An arginine on a β-strand is the landmark of this site on tRNA-(Guanine-N1)-methyltransferase from Rhodobacterales, offering a binder both backbone to pair with and a positive charge. Facing it is a 64-residue minibinder. Every structure and outcome here is computed, with no measured affinity behind it.

Target sequence: MTQFIDIGATTDIPVRGARIVRTLHGDIALFHTASGAIYAVDEYLEGKAGPLSNGIQHDEKVTDPMRNWIFDLATGEAQGADEGCVGTYEVKVEKGRVLLAVSAVLAQVAAE

Starting binder: SQYLEIDFPLPVSKEEMDRKIKEFISNLKGIEVKKVKFEKDGAVLTVLYQGQPAIIRLKFPMAN

The two are predicted to dock like this:
Amino acid sequence: MTQFIDIGATTDIPVRGARIVRTLHGDIALFHTASGAIYAVDEYLEGKAGPLSNGIQHDEKVTDPMRNWIFDLATGEAQGADEGCVGTYEVKVEKGRVLLAVSAVLAQVAAE
Amino acid sequence: SQYLEIDFPLPVSKEEMDRKIKEFISNLKGIEVKKVKFEKDGAVLTVLYQGQPAIIRLKFPMAN
């Protein structure tokens, strides 16, 4: 069962902007797109792309600043490289609050 | 144990920072806060999630 944590208001992330959540497993970039959606992906594809939070958003994609790779924010898949992806994290918006899946950020909780 | 740092991207006044910290705590669901340590640029929360300890750090940009 997935539990969510309220990490703040959508307005804490500027439209077309990003914020970062840092974890023991790596940094997560959260994007507030022009459509009003919030997406969460890995900040880096180690040795290849990032920091994605500094990239240019367009549609539901981000172009990384280092190599101009384009990542789909919903799937994490690289568009221009064919073979890369960044991890994605479950996030939802309820009543203006950004809720991030706890399994991604707090621990590998024993489910059963 | 796990560690989570939530960085707030926009600078705020000290009063707004305190309000956002209290708001974060009041909005936590299913996570028990055991201890809160307020810092100059945020707070460190000691929490339990389903019996597992974790640290949640809230960090704000500081104007020094």

The arginine is R22. The binder's first strand runs alongside it, forming salt bridges through E5 and D7, while its helix brings K20 to target D12 and E23 to target R97. Binder Q2, L4 and Y49 gather around target L106. Each candidate is built on the running best and compared with it.

## Candidate 1: I6Q/F8W

The double mutation I6Q/F8W comes out behind the starting design in the prediction. On the binder's first strand, I6 rests against target I7 and F8 against target D12, but the mutant cannot be placed reliably. A polar glutamine may suit the isoleucine poorly, though the two mutations cannot be separated here.

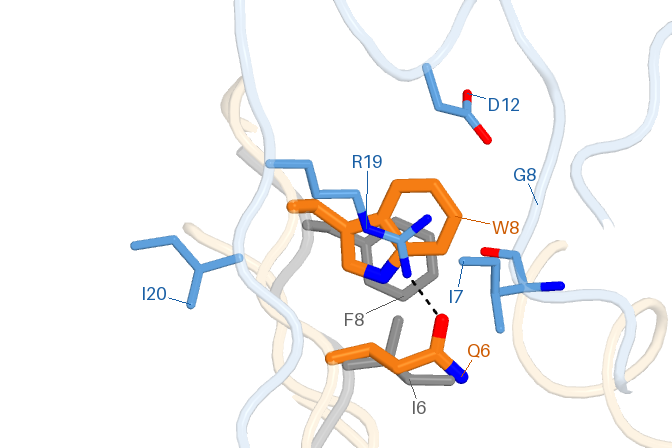
I6Q/F8W near target I7, D12 and R19, with old side chains gray, new ones orange and target residues blue. These views use one predicted model apiece and draw its polar contacts as dashes; the description keeps to bonds found in a majority of the models.

## Candidate 2: E5T

With E5T, computed binding goes down. Binder E5 pairs with the backbone of target R22, lies against its side chain and meets its charge. Threonine favors strands but is short and neutral, which may be why no dependable complex emerges.

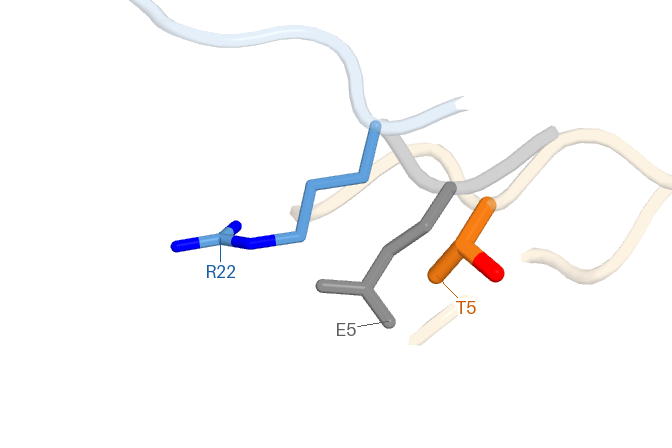
E5T beside target R22.

## Candidate 3: Q2N

Q2N outperforms the start in silico and becomes the running best. In the binder's N-terminal loop, glutamine hydrogen-bonds to target H25 and touches L106 and A107. Asparagine, one methylene shorter, stays against L106 and bonds to the backbone of A107 instead. The shorter amide plausibly fits this target loop better.

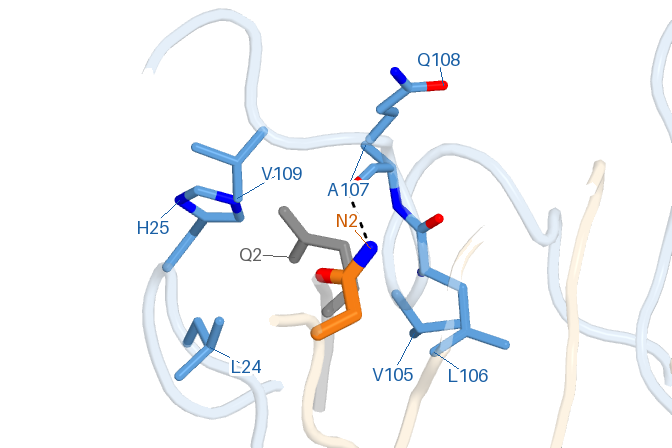
Q2N among target H25, L106 and A107.

## Candidate 4: N2G/L10K

N2G/L10K is expected to be a weaker binder than the running best. Glycine gives up the bond to target A107 and only grazes L106 and Q108. In the loop after the first strand, lysine loses leucine's contact with target P14. Despite new packing elsewhere, binder D7 loses its backbone bond to target I20, and binder K20 its salt bridge. Either mutation could be responsible.

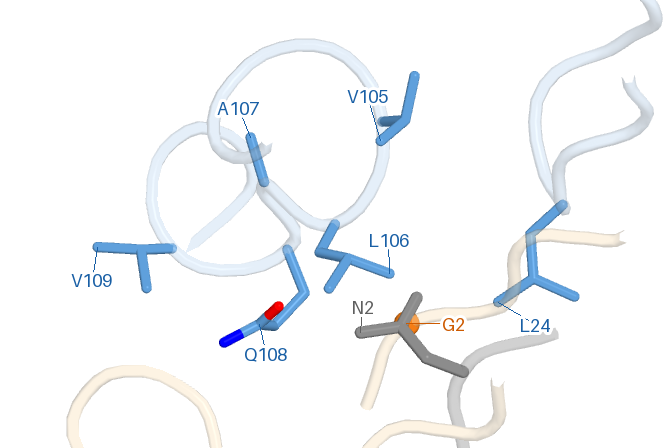
N2G near target L106, A107 and Q108.

## Candidate 5: E5T

E5T, now on the Q2N background, falls far behind in the prediction. Again the glutamate that engages target R22 is gone, and again the binder finds no convincing placement. The asparagine at position 2 evidently cannot compensate.

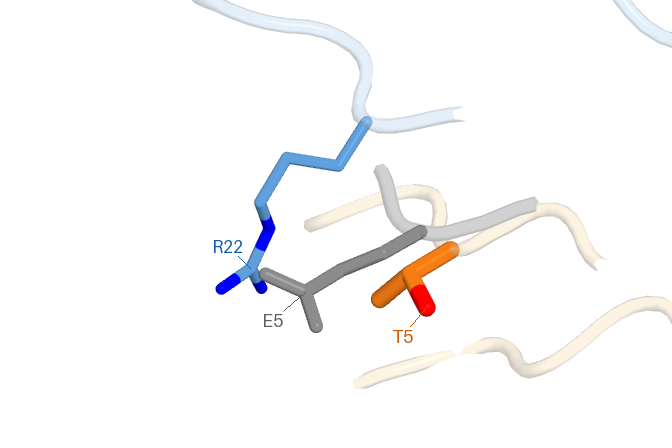
E5T and the neighboring target R22.

## Candidate 6: N2E/I31R

N2E/I31R is predicted to be strongly deleterious. Binder N2 bonds to the backbone of target A107, while loop residue I31 sits at the fringe of target I5 and L106. Both mutations bring charge toward a largely nonpolar surface, a possible cause, but the modelled complex is too uncertain to tell.

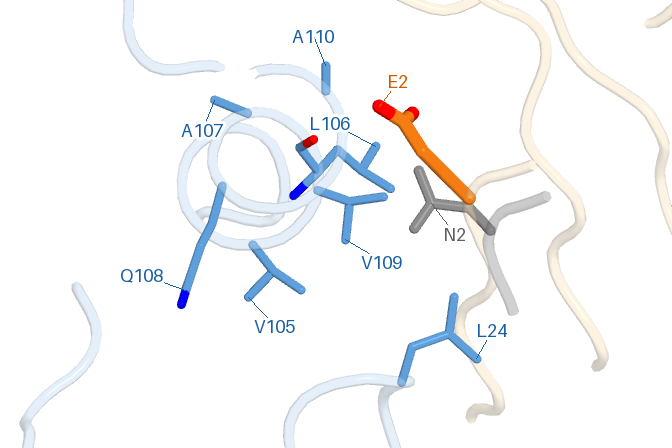
N2E alongside target L106, A107 and Q108.

## Candidate 7: G30H/A54Y

G30H/A54Y underperforms in silico. Both original residues hardly reach the target. The loop histidine now leans on target Q3, and the tyrosine on the fourth strand lies against target L106 and bonds to its backbone. Binder N2 loses its own contact with L106, hinting at competition, but the contacts do not clearly explain the result.

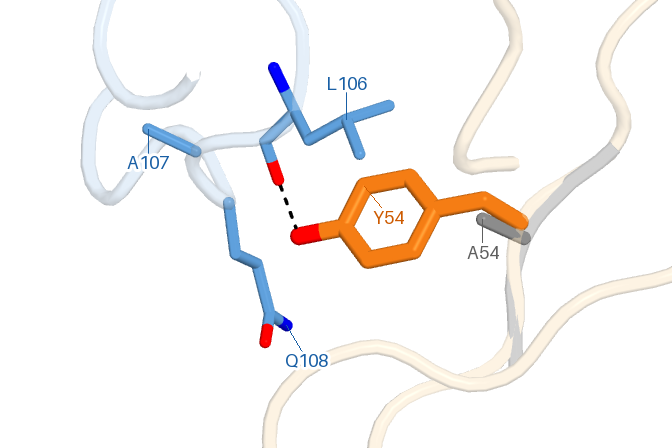
A54Y next to target L106, A107 and Q108.

## Candidate 8: F8Y

Computed binding goes up with F8Y, which joins Q2N in the running best. In the Q2N design, this first-strand phenylalanine only brushes target D12 and R19, whereas tyrosine settles against D12. A hydroxyl probably makes the ring more comfortable beside charged residues, although no hydrogen bond appears.

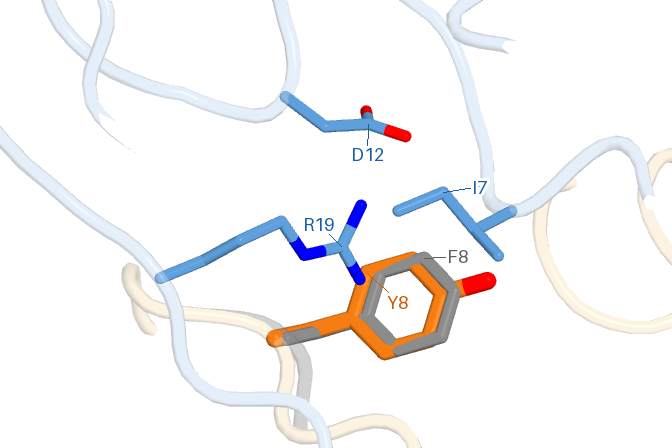
F8Y with target I7, D12 and R19.

## Candidate 9: Y49Q

Y49Q is predicted to be neutral and is not kept. From the binder's third strand, tyrosine covers target V102 and L106, while glutamine retains only L106. The tyrosine ring and its V102 contact therefore seem dispensable in this background.

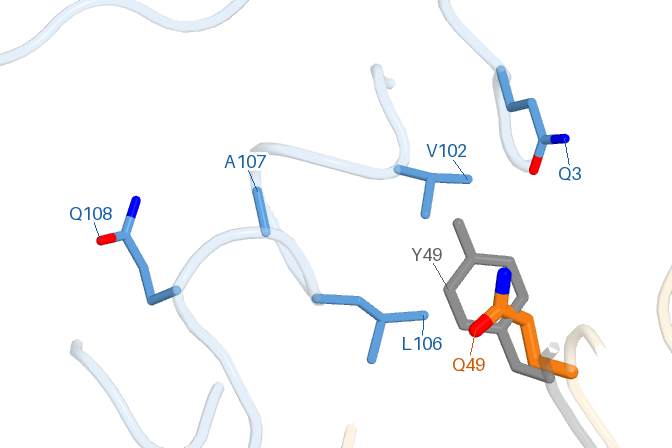
Y49Q facing target V102 and L106.

## Candidate 10: E23Y

E23Y comes out behind in the prediction. This helix glutamate forms a salt bridge with target R97, though it also lies near the like charge of target D12. Tyrosine scarcely reaches target D6 or R97. Other contacts shift too: binder Y3 gains a backbone bond to target L24, while binder D7 loses its bond to target I20. The salt bridge may be worth more than the repulsion costs.

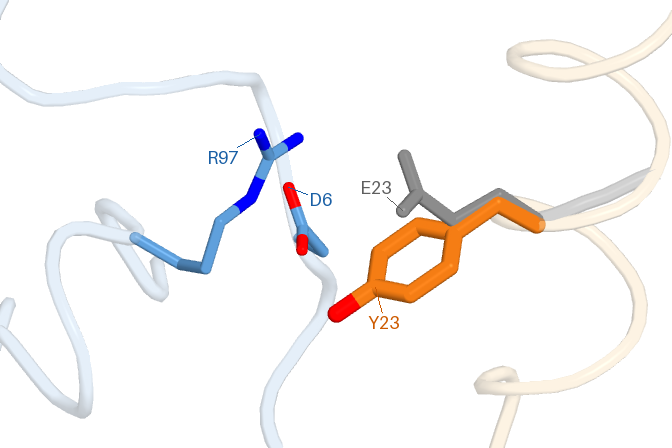
E23Y near target D6 and R97, with the old binder superposed on the new pose.

## Candidate 11: Y8A

Y8A is expected to be a much weaker binder. Trimming the side chain to a methyl removes the ring that lies on target D12, and no well-defined binding mode remains. That suggests the end of the first strand needs bulk here.

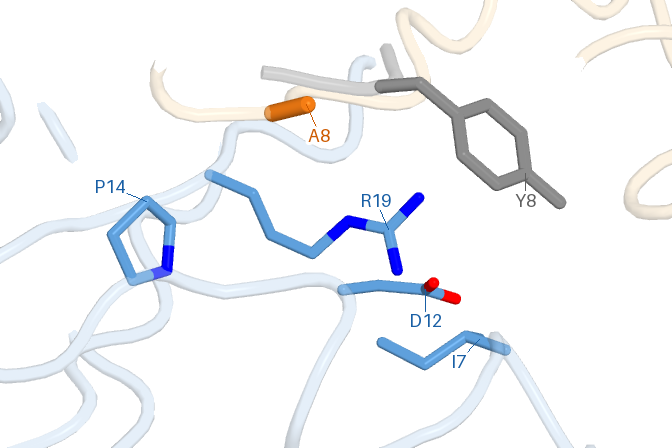
Y8A near target D12 and R19, with the variant superposed on the earlier pose.

## Candidate 12: L4D

Computed binding drops sharply with L4D. The first-strand leucine nestles against target V21 and V105, and the aspartate variant has no trustworthy placement. A carboxylate between valines would shed water without finding a partner, which is the likely penalty.

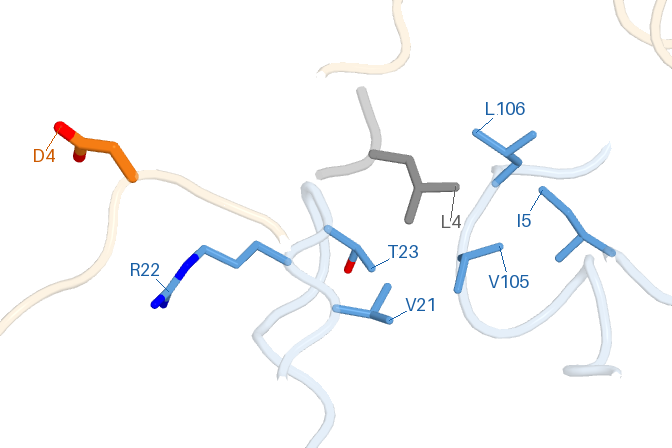
L4D by target V21 and V105, with the variant overlaid on the earlier pose.

## Candidate 13: Y8W

Y8W comes out about level in the prediction, so tyrosine stays. Tryptophan keeps the contact with target D12 and adds a hydrogen bond to it, while binder N27 gains one to target D6. These bring no evident advantage, perhaps because they merely replace bonds to water. Its tolerance here casts suspicion on I6Q in the first candidate, although the backgrounds differ.

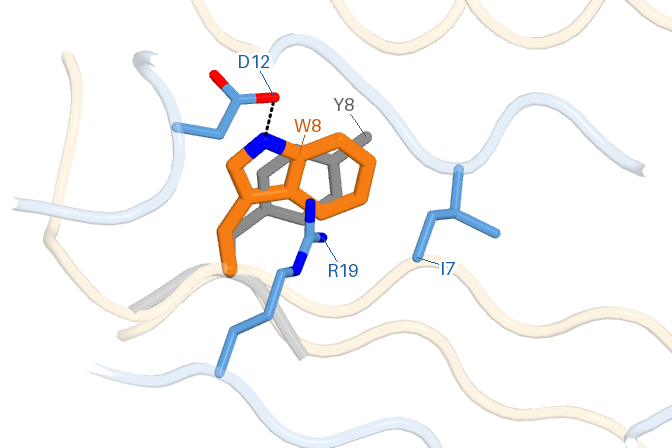
Y8W among target I7, D12 and R19.

## Candidate 14: L10N/R19K

L10N/R19K is predicted to be deleterious. Binder L10 lies on target P14, whereas asparagine just skims target D12. Binder position 19, in the helix, makes no lasting contact with either side chain. Backbone pairing again appears at target L24 and disappears at I20. Losing the nonpolar contact with proline is the likelier cause, but it is not isolated.

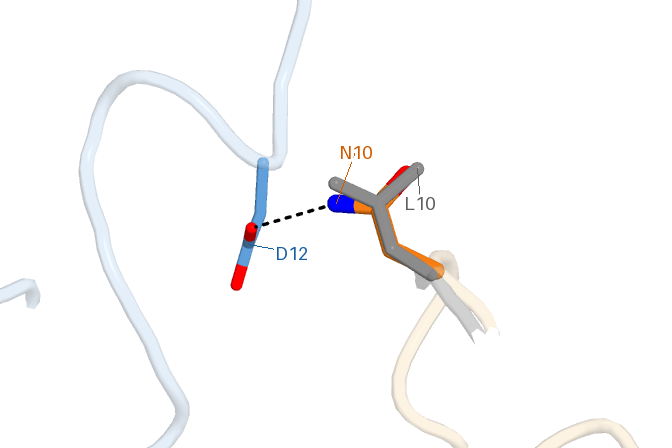
L10N beside target D12, with the old binder overlaid on the new pose.

## Candidate 15: L4A/Y49F

L4A/Y49F comes out far ahead in the prediction, and both mutations are carried forward. Alanine keeps the contact with target V105 but releases V21, which binder I6 takes up. Phenylalanine holds target V102 and L106, as tyrosine does, and adds Q108. A smaller residue may let the strand settle, and a ring without its hydroxyl may better suit the nonpolar patch. Neither is tested alone, so the credit belongs to the pair.

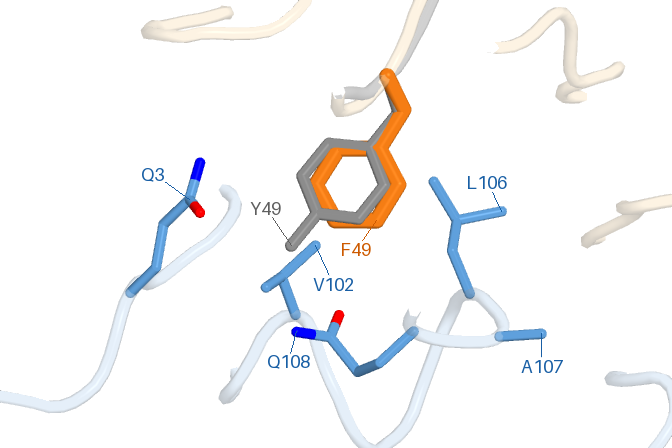
Y49F against target V102, L106 and Q108.

## Candidate 16: K20N/F49V

K20N/F49V underperforms the new running best by a wide margin in silico. Asparagine cannot reproduce the helix lysine's salt bridge with target D12, and valine is probably too short to span target V102, L106 and Q108. With no reliable complex to inspect, either loss could dominate.

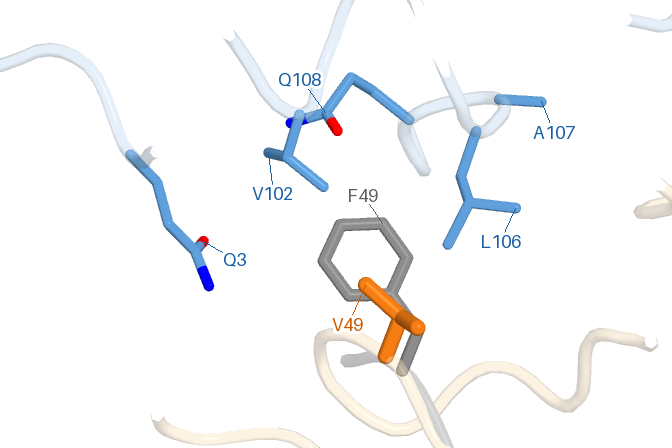
F49V near target V102, L106 and Q108, with the variant placed on the earlier pose.

## Candidate 17: E5N

With E5N, computed binding goes down steeply. Asparagine preserves both the backbone bond and the packing with target R22, losing only the salt bridge. Together with the threonine results, this points to glutamate's charge, and perhaps its reach, as what position 5 contributes.

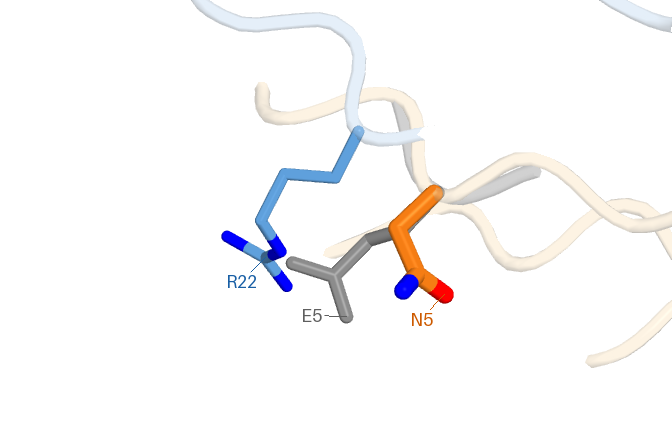
E5N opposite target R22.

## Candidate 18: N2F/E23Q

N2F/E23Q is expected to bind far more weakly. Phenylalanine has no side-chain amide to offer the backbone of target A107, and glutamine has no charge for target R97. The variant's position on the target is uncertain, and the damage cannot be assigned to one mutation.

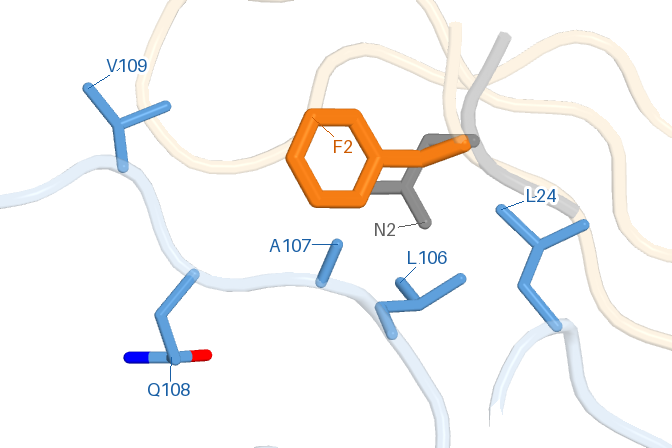
N2F near target L106 and A107, with the variant superposed on the earlier pose.

## The overall best design

The best design is candidate 15, carrying Q2N/L4A/F8Y/Y49F. It is predicted to be a far stronger binder than the start, and its interface is modelled with confidence.

Final binder: SNYAEIDYPLPVSKEEMDRKIKEFISNLKGIEVKKVKFEKDGAVLTVLFQGQPAIIRLKFPMAN

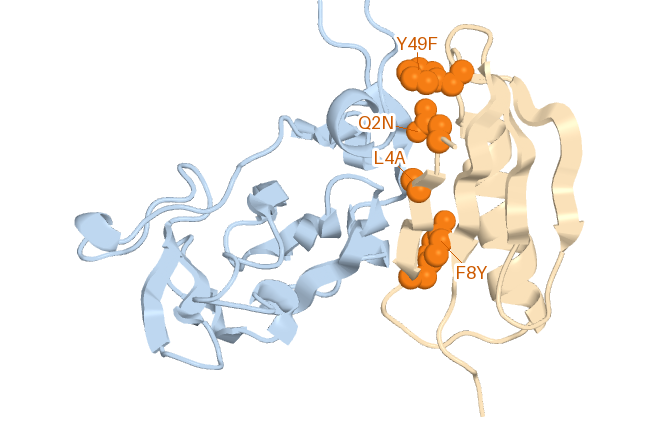
The whole final complex, with the target pale blue, the binder pale orange and side chains that differ from the start as orange spheres.

## What this target wants

The predictions favor a binder strand paired with the backbone of target I20 and R22, with acidic side chains meeting the arginine. Glutamate at binder position 5 is the clearest preference, since both neutral replacements lower computed binding. Binder D7 also engages R22 but is never mutated. On the helix, the favored designs keep E23 against target R97 and K20 against target D12, though the lysine is only changed as part of a pair.

At one end of the strand, the predictions prefer asparagine at binder position 2, bonded to the backbone of target A107. At the other, they prefer an aromatic with a polar group at position 8, tyrosine or tryptophan, against target D12, and probably leucine at 10 against target P14. Nonpolar side chains suit the target's valines and isoleucine opposite binder positions 4 and 6. Alanine at 4 combined with phenylalanine at 49, over target V102 and L106, fares best.

The predictions argue against removing the salt bridges, putting an acid at position 4 or cutting position 8 down to alanine. They also give no reason to chase contacts for their own sake, since added hydrogen bonds and packing can leave computed binding unchanged or lower.